Substitutions in a nanobody against a cyanovirin-N domain-containing protein

The target was a cyanovirin-N domain-containing protein from Herpotrichiellaceae.

Target sequence: MVRLRLTNNQTGHGVNAEIPLVNHQQPISQFYASSFDSSGKFMINAAELTADFQGVEVVVNAGGQSVTLTTNQNSKQFNGLVDAAHGSILARKA

Starting nanobody, numbered sequentially rather than by an antibody scheme: QVQLVESGGGSVQAGGSLRLSCAASGVTGILTAMGWFRQAPGKQREFVAAIKIDNGATYYADSVKGRFTITRDNAKNTMYLQMDSLKPEDTAVYYCNAYVLSSSGTIRAYWGQGTQVTVSS

Predicted structure:
């Protein structure tokens, strides 16, 4: 498991979830659907590894954008707000 | 520990209906939402529906809107998926899941073993 925080820095709202290291893409909704807003959207602009990320690579795909998080680059921003509700996560040992 | 048990799966002809149930037990954190996902052979697991525990808000995948209805029995931690106007493309293993918030503010998803739904033309 790795802990991934997805954040909207405009509102200051961030959500941590535990993500299994299964080396295939998984829908973001598998881990974050309880955080979707009333219209079924999950608006974020940042991703951060917050625990258990030694030797880990995480790729977050949302809103047509992709960010890659690693042990040494464990915080990334998207270009603006994106709706992550239909996005995906790939988490693996690197 | 958290256990999720699905029931109600089976075979039905196109245009038919099924009702799935999911019972949650052993929840030690705050149950924030419950949901349904499905996985057809050779495909990625996909979102079907979810219900938030605090306000009862519901969410549906576009492919099931107007045909599927998610509800919850607040007294029993049991969730239901009413599936109407079933199509062959709804054939999949249906998984219930639960989203539990720990005291550290971290959400963990828990999964049932799945129930098969088969829709024949």
């Amino acid at each position: 498991m790795v802990r991934l925080r997805l954040t909207n820095n405009q509102t200051g709202h961030g959500v941590n979830a535990e993500i299994p290291l299964v080396n295939h893409q998984q829908p973001i909704s598998q881990f974050y659907a309880s955080s979707f807003d009333s219209s079924g959207k999950f608006m974020i602009n940042a991703a951060e590894l917050t625990a258990d990320f030694q030797g880990v690579e995480v790729v977050v795909n949302a809103g047509g954008q992709s960010v890659t998080l690693t042990t040494n680059q464990n915080s990334k921003q998207f270009n603006g707000l994106v709706d992550a509700a239909h996005g995906s996560i790939l988490a693996r040992k690197a | 520990q958290v256990q999720l048990v699905e029931s109600g799966g089976g075979s039905v002809q196109a245009g038919g209906s099924l009702r799935l149930s999911c019972a949650a037990s052993g929840v030690t954190g705050i149950l924030t939402a419950m949901g349904w996902f499905r996985q057809a052979p050779g495909k990625q697991r996909e979102f079907v529906a979810a219900i938030k525990i605090d306000n009862g808000a519901t969410y549906y995948a576009d492919s099931v809107k107007g045909r599927f209805t998610i509800t919850r029995d607040n007294a029993k931690n049991t969730m239901y998926l009413q599936m109407d106007s079933l199509k062959p493309e709804d054939t999949a293993v249906y998984y219930c899941n639960a989203y539990v918030l720990s005291s550290s503010g971290t959400i963990r998803a828990y999964w049932g073993q799945g129930t098969q739904v088969t829709v024949s033309s």

All structures were predicted, and each effect came from comparing modelled interfaces, not from measurement.

The first mutant, p.Lys52Val in CDR2, was predicted to leave binding about unchanged. Lys52 had packed on target Ser34 and hydrogen-bonded to the Phe36 backbone. Valine, which cannot donate that bond, lay against target Ser29 and Ala33 in a different pose. The starting design was retained.

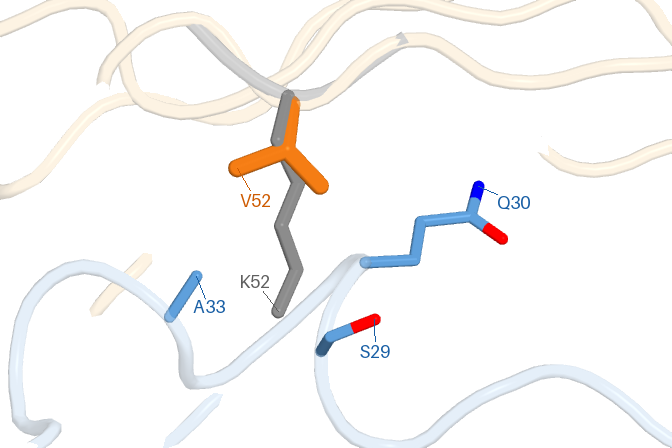
p.Lys52Val near target Ser29, Gln30 and Ala33, with the old binder overlaid on the new pose (old side chain gray, new orange, target residues blue). Here and below, any dashes link polar atoms that lie close in one sampled model; the text goes by what most predictions agree on, which may be fewer bonds.

Together, p.Tyr99Ala and p.Ile107Val in CDR3 were predicted to diminish binding. Tyr99 had hydrogen-bonded to the target's Ser29 backbone and covered Gln30, Phe31, Ala33 and Ser34 in the helix, while Ile107 had packed on target Val15. The mutant could not be placed reliably. Both side chains shrank, and either may have left a gap.

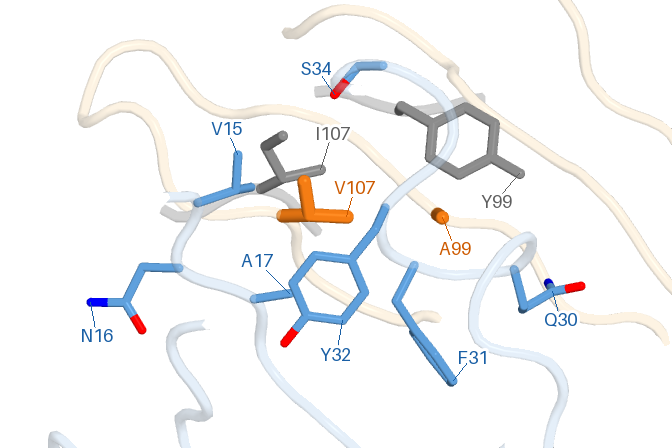
p.Tyr99Ala and p.Ile107Val with target Val15 to Ala17, Gln30 to Tyr32 and Ser34.

A large loss of binding was predicted for p.Ala33Ser in CDR1. The alanine methyl group had rested on target Ser34, and the mutant found no dependable pose. A hydroxyl may have been hard to accommodate at this close contact.

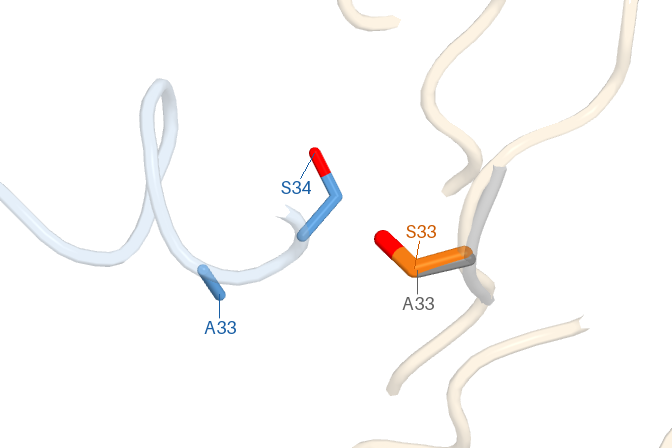
p.Ala33Ser, overlaid on the earlier pose, with target Ala33 and Ser34.

In CDR3, p.Gly105Thr was predicted to diminish binding sharply. Gly105 had only grazed target Asn16, so lost contacts did not explain the mutant's uncertain placement. The loop may have needed a backbone conformation that glycine adopts more easily than branched threonine.

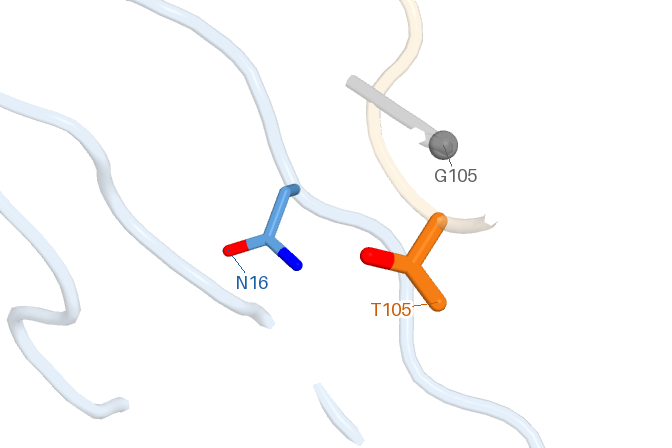
p.Gly105Thr beside target Asn16.

At the next CDR3 position, p.Thr106Gln was also predicted to diminish binding greatly. Thr106 had hydrogen-bonded to target Arg3 and packed on Arg3, Asn16, Ala17 and Glu18, all strand residues. No reliable complex emerged, suggesting that long, flexible glutamine fitted this surface less well than a compact side chain.

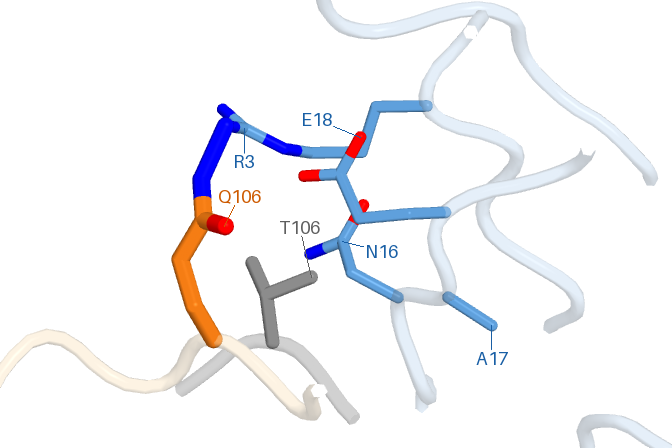
p.Thr106Gln with target Arg3, Asn16, Ala17 and Glu18.

Predicted binding fell steeply with p.Ile107Pro. Ile107 had formed backbone-to-backbone hydrogen bonds with target Asn16 and Glu18, as paired strands do. Proline lacks the amide hydrogen needed for such pairing, which probably explains why the mutant had no well-defined pose.

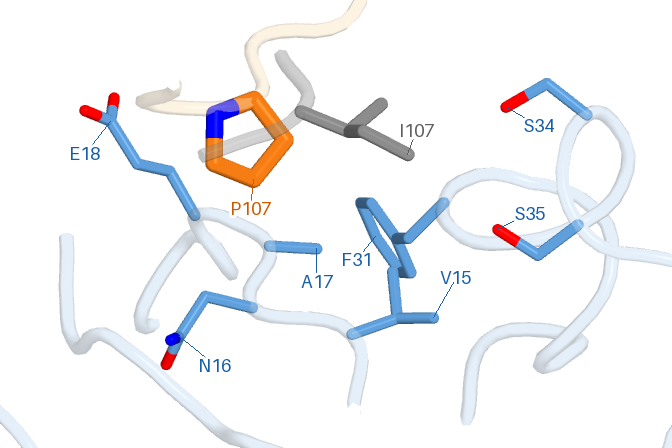
p.Ile107Pro, overlaid on the earlier pose, with target Val15 to Glu18, Phe31, Ser34 and Ser35.

The CDR2 substitution p.Tyr59Thr was predicted to boost binding greatly. Tyr59 had hydrogen-bonded to the backbone of target Asp37 and packed on Gly40, whereas threonine merely brushed these loop residues. Binder Thr32 also lost its hydrogen bond to Ser34, Lys52 its packing on Ser34, and Thr106 its hydrogen bond to Arg3. These losses did not explain the gain. The mutant became the best design so far.

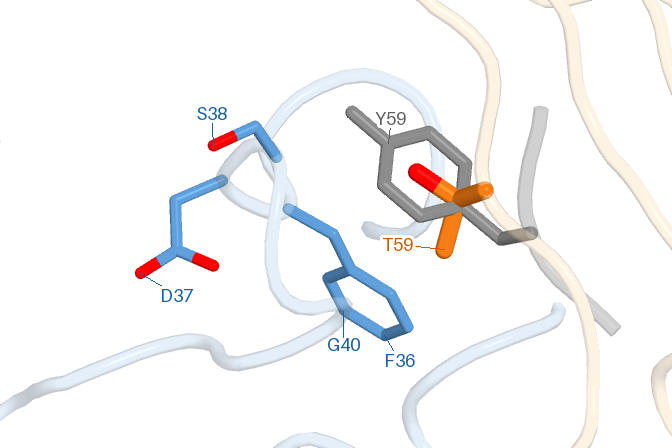
p.Tyr59Thr with target Phe36, Asp37, Ser38 and Gly40.

On this Thr59 background, p.Gly105Thr was again predicted to diminish binding severely. The glycine had still made only marginal contact with target Asn16, and the mutant's position was unresolved. The repeat was consistent with a need for glycine in shaping the loop.

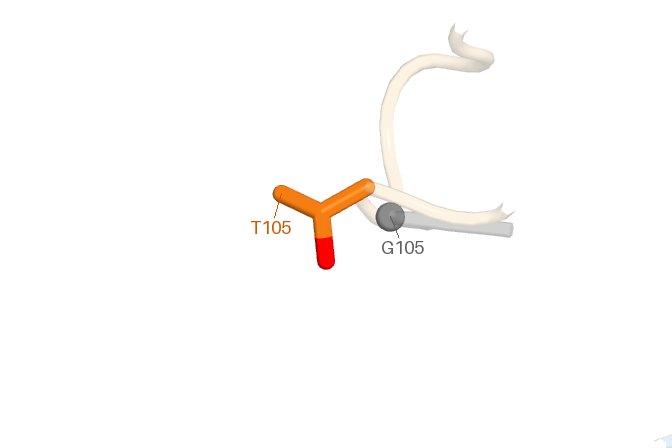
p.Gly105Thr, with no target residue close enough to be drawn.

Combining p.Thr58Tyr in CDR2 with p.Asn97Met in CDR3 was predicted to diminish binding substantially. Thr58 had made no consistent target contact, and Asn97 had only skimmed target Gln30. The mutant did not dock convincingly. Added bulk may have interfered, but the contacts implicated neither substitution in particular.

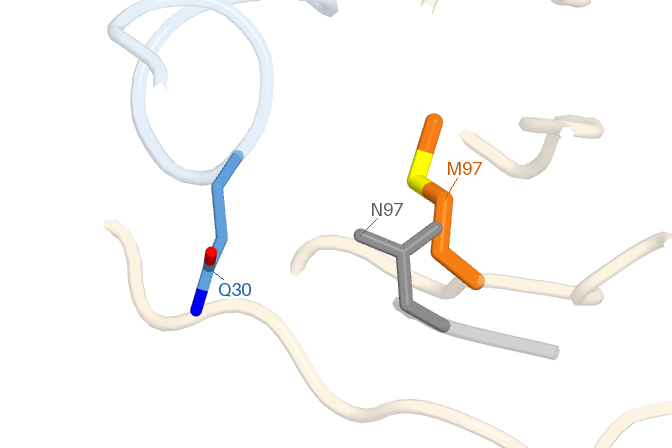
p.Asn97Met beside target Gln30.

Applied to the Thr59 design, p.Ala33Ser once more brought a large predicted loss of binding. Binder Ala33 had kept its packing on target Ser34, and serine again yielded no trustworthy pose, supporting a preference for a small nonpolar group there.

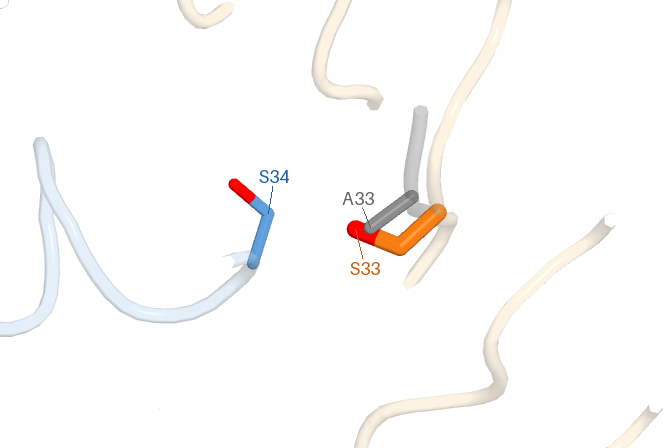
p.Ala33Ser beside target Ser34.

The charge reversal p.Arg108Asp in CDR3 was predicted to diminish binding heavily. Arg108 had packed on target Glu18, and had formed a salt bridge with it in the starting design. Aspartate would bring a negative charge near that carboxylate, a plausible reason why no stable placement was found.

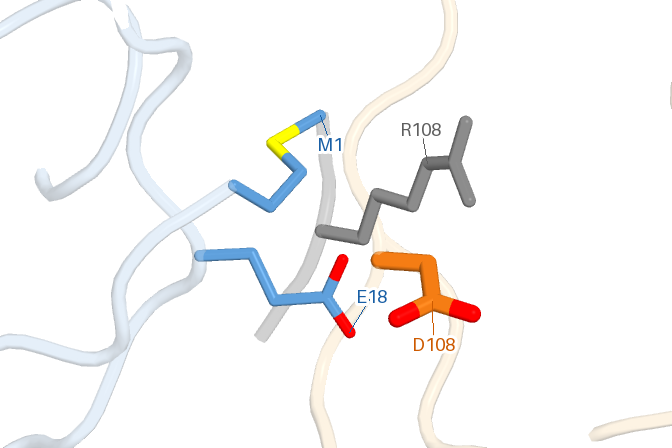
p.Arg108Asp, overlaid on the earlier pose, with target Met1 and Glu18.

With p.Thr59Gly, predicted binding dropped far below that of the best design so far. Threonine's light contact with target Asp37 and Gly40 disappeared, although binder Thr106 regained its hydrogen bond to Arg3. So little contact was lost that the cause may have lain within the binder, where glycine could have loosened CDR2.

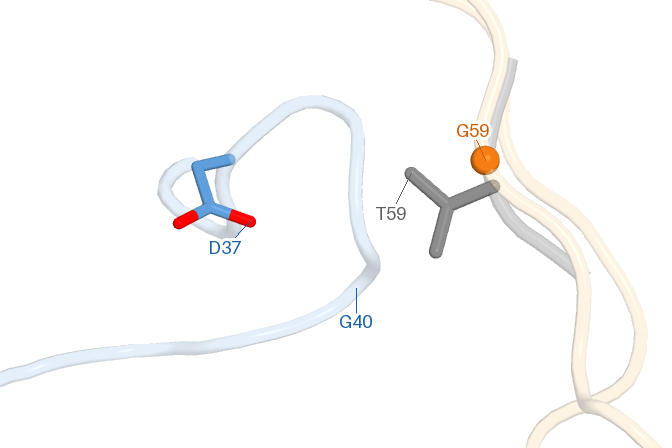
p.Thr59Gly with target Asp37 and Gly40.

The pair p.Tyr99Val and p.Ile107Tyr was predicted to diminish binding markedly. Tyr99 had covered the target helix, and Ile107 had paired through its backbone with Asn16 and Glu18. The resulting complex was too uncertain to interpret. Valine may have been too short to reach the helix, or tyrosine too bulky beside the strand.

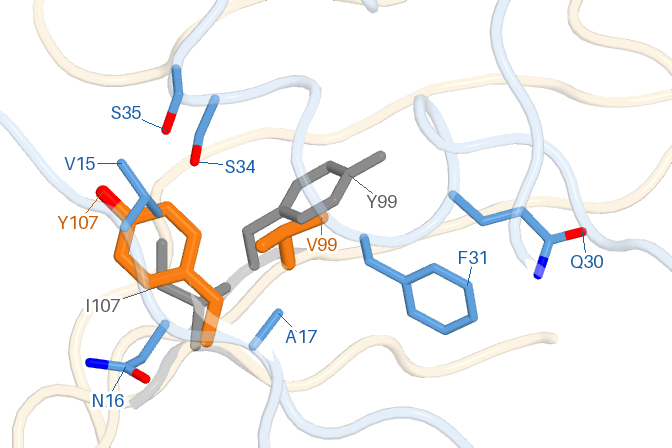
p.Tyr99Val and p.Ile107Tyr with target Val15 to Ala17, Gln30, Phe31, Ser34 and Ser35.

In the Thr59 design, p.Thr106Gln was predicted to diminish binding by a wide margin. Threonine had packed on target Arg3, Ala17 and Glu18. Glutamine hydrogen-bonded to Arg3 and Glu18 and still packed on both, but no longer on Ala17. Binder Tyr99 also lost its packing on Gln30, and Arg108 on Glu18. The new polar bonds apparently did not compensate for the poorer fit.

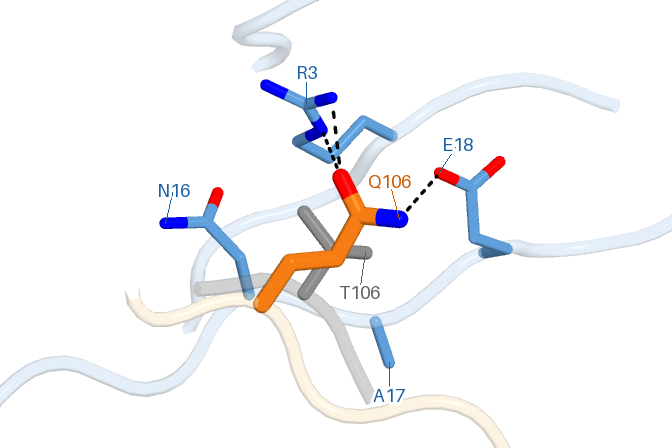
p.Thr106Gln with target Arg3 and Asn16 to Glu18.

Binding was predicted to suffer greatly from p.Ala33Tyr. An aromatic ring replaced the methyl group that had touched target Ser34, and no credible pose remained. Taken with the serine mutants, this suggested little tolerance for either bulk or polarity at binder position 33.

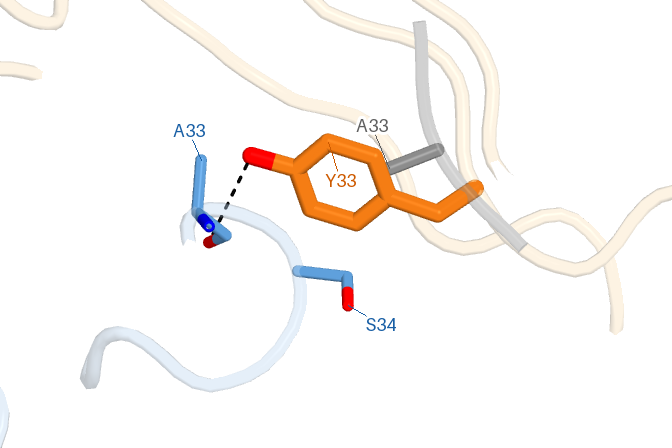
p.Ala33Tyr with target Ala33 and Ser34.

The mutant carrying p.Lys52Gln and p.Gly105His was predicted to diminish binding strongly. Lys52 had hydrogen-bonded to the target's Phe36 backbone, and Gly105 had lain just within reach of Asn16. The binding mode became uncertain. Earlier results at both positions made loss of the glycine the likelier cause, but neither substitution was tested alone.

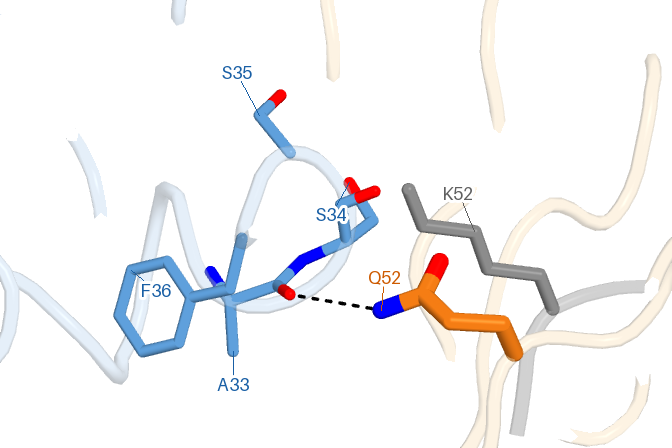
p.Lys52Gln with target Ala33, Ser34, Ser35 and Phe36.

On its own, p.Tyr99Leu was predicted to boost binding. Tyrosine had hydrogen-bonded to the target's Ser29 backbone and packed on Gln30, Phe31, Ala33 and Ser34. Leucine gave up that bond and packed on Phe31, Tyr32 and Ala33. Binder Thr32 recovered its hydrogen bond to Ser34, while Lys52 both packed on Ser34 and bonded to its backbone. Leucine probably matched the helix's hydrophobic residues, with more reach than alanine or valine, and let neighbouring loops settle closer. This mutant became the best design so far.

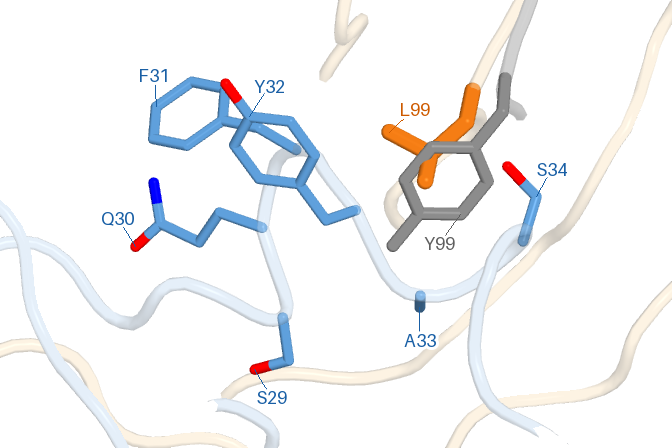
p.Tyr99Leu with target Ser29 to Ser34.

Adding p.Thr59Tyr and p.Thr106Val was predicted to boost binding further. Where Thr59 had only brushed target Phe36 and Gly40, tyrosine packed on both and hydrogen-bonded to the Phe36 and Asp37 backbones. Valine, shaped like threonine but nonpolar, kept the packing on Arg3, Ala17 and Glu18. Binder Asn97 gained a hydrogen bond to the Gln30 backbone, and Lys52 lost its bond to the Ser34 backbone. Neither substitution could be credited alone, and the earlier benefit of removing Tyr59 suggested that its value might depend on context. Both were kept in the best design so far.

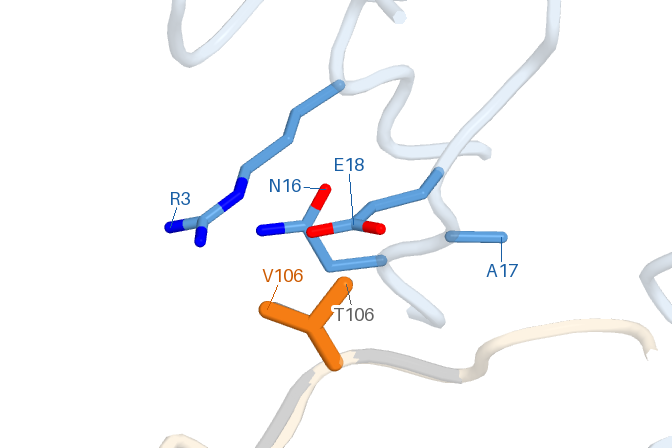
p.Thr106Val with target Arg3, Asn16, Ala17 and Glu18.

A steep decline in binding was predicted for p.Arg108Pro. Arg108 had packed on target Glu18 and formed a salt bridge with it, despite lying near the like-charged Arg3. The mutant had no reliable pose. Proline removed the favourable charge pair and may also have distorted the backbone next to Ile107.

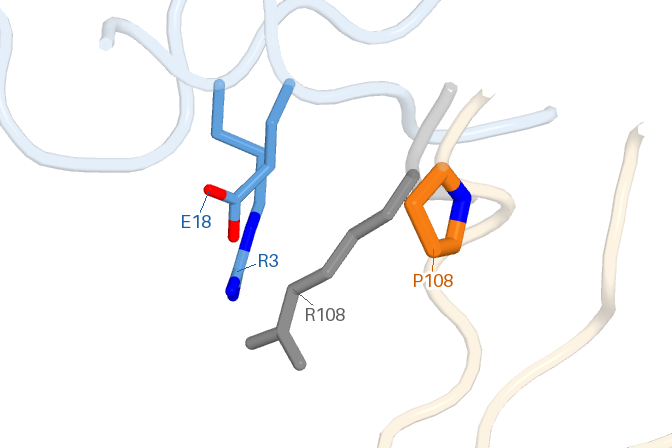
p.Arg108Pro with target Arg3 and Glu18.

The best design overall carried p.Tyr99Leu and p.Thr106Val, with position 59 back at tyrosine. Its interface was modelled with confidence, and it was predicted to bind far better than the starting nanobody.

Final sequence: QVQLVESGGGSVQAGGSLRLSCAASGVTGILTAMGWFRQAPGKQREFVAAIKIDNGATYYADSVKGRFTITRDNAKNTMYLQMDSLKPEDTAVYYCNALVLSSSGVIRAYWGQGTQVTVSS

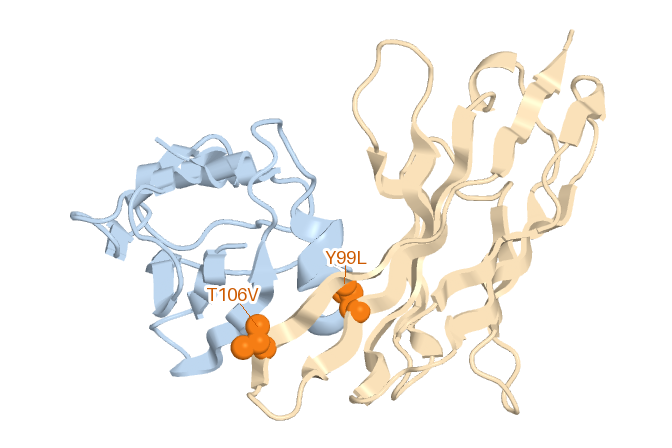
The final complex, with the target pale blue, the binder pale orange and side chains that differ from the start as orange spheres.

Along the target strand at Asn16 to Glu18, the predictions favoured backbone pairing through binder Ile107, flanked by a compact branched side chain at 106 and arginine at 108 facing Glu18. Glycine was preferred at 105 despite its minimal contact. On the target helix, they favoured a medium-sized hydrophobic residue, Leu99, against Phe31, Tyr32 and Ala33, and the small binder Ala33 against Ser34, with Thr32 supplying a hydrogen bond. Framework residues Phe37, Phe47 and Trp111, which were never varied, added aromatic packing around target Ser29 and Gln30. At the target loop from Phe36 to Gly40, Lys52 and Tyr59 hydrogen-bonded to the backbone, although valine was tolerated at 52 and threonine had been preferred at 59 in the starting background.

The predictions disfavoured serine or tyrosine at binder position 33, glycine at 59, threonine at 105, glutamine at 106, proline at 107 or 108, and a negative charge opposite Glu18. Overall, they favoured close packing and an undisturbed CDR3 backbone over additional side-chain hydrogen bonds.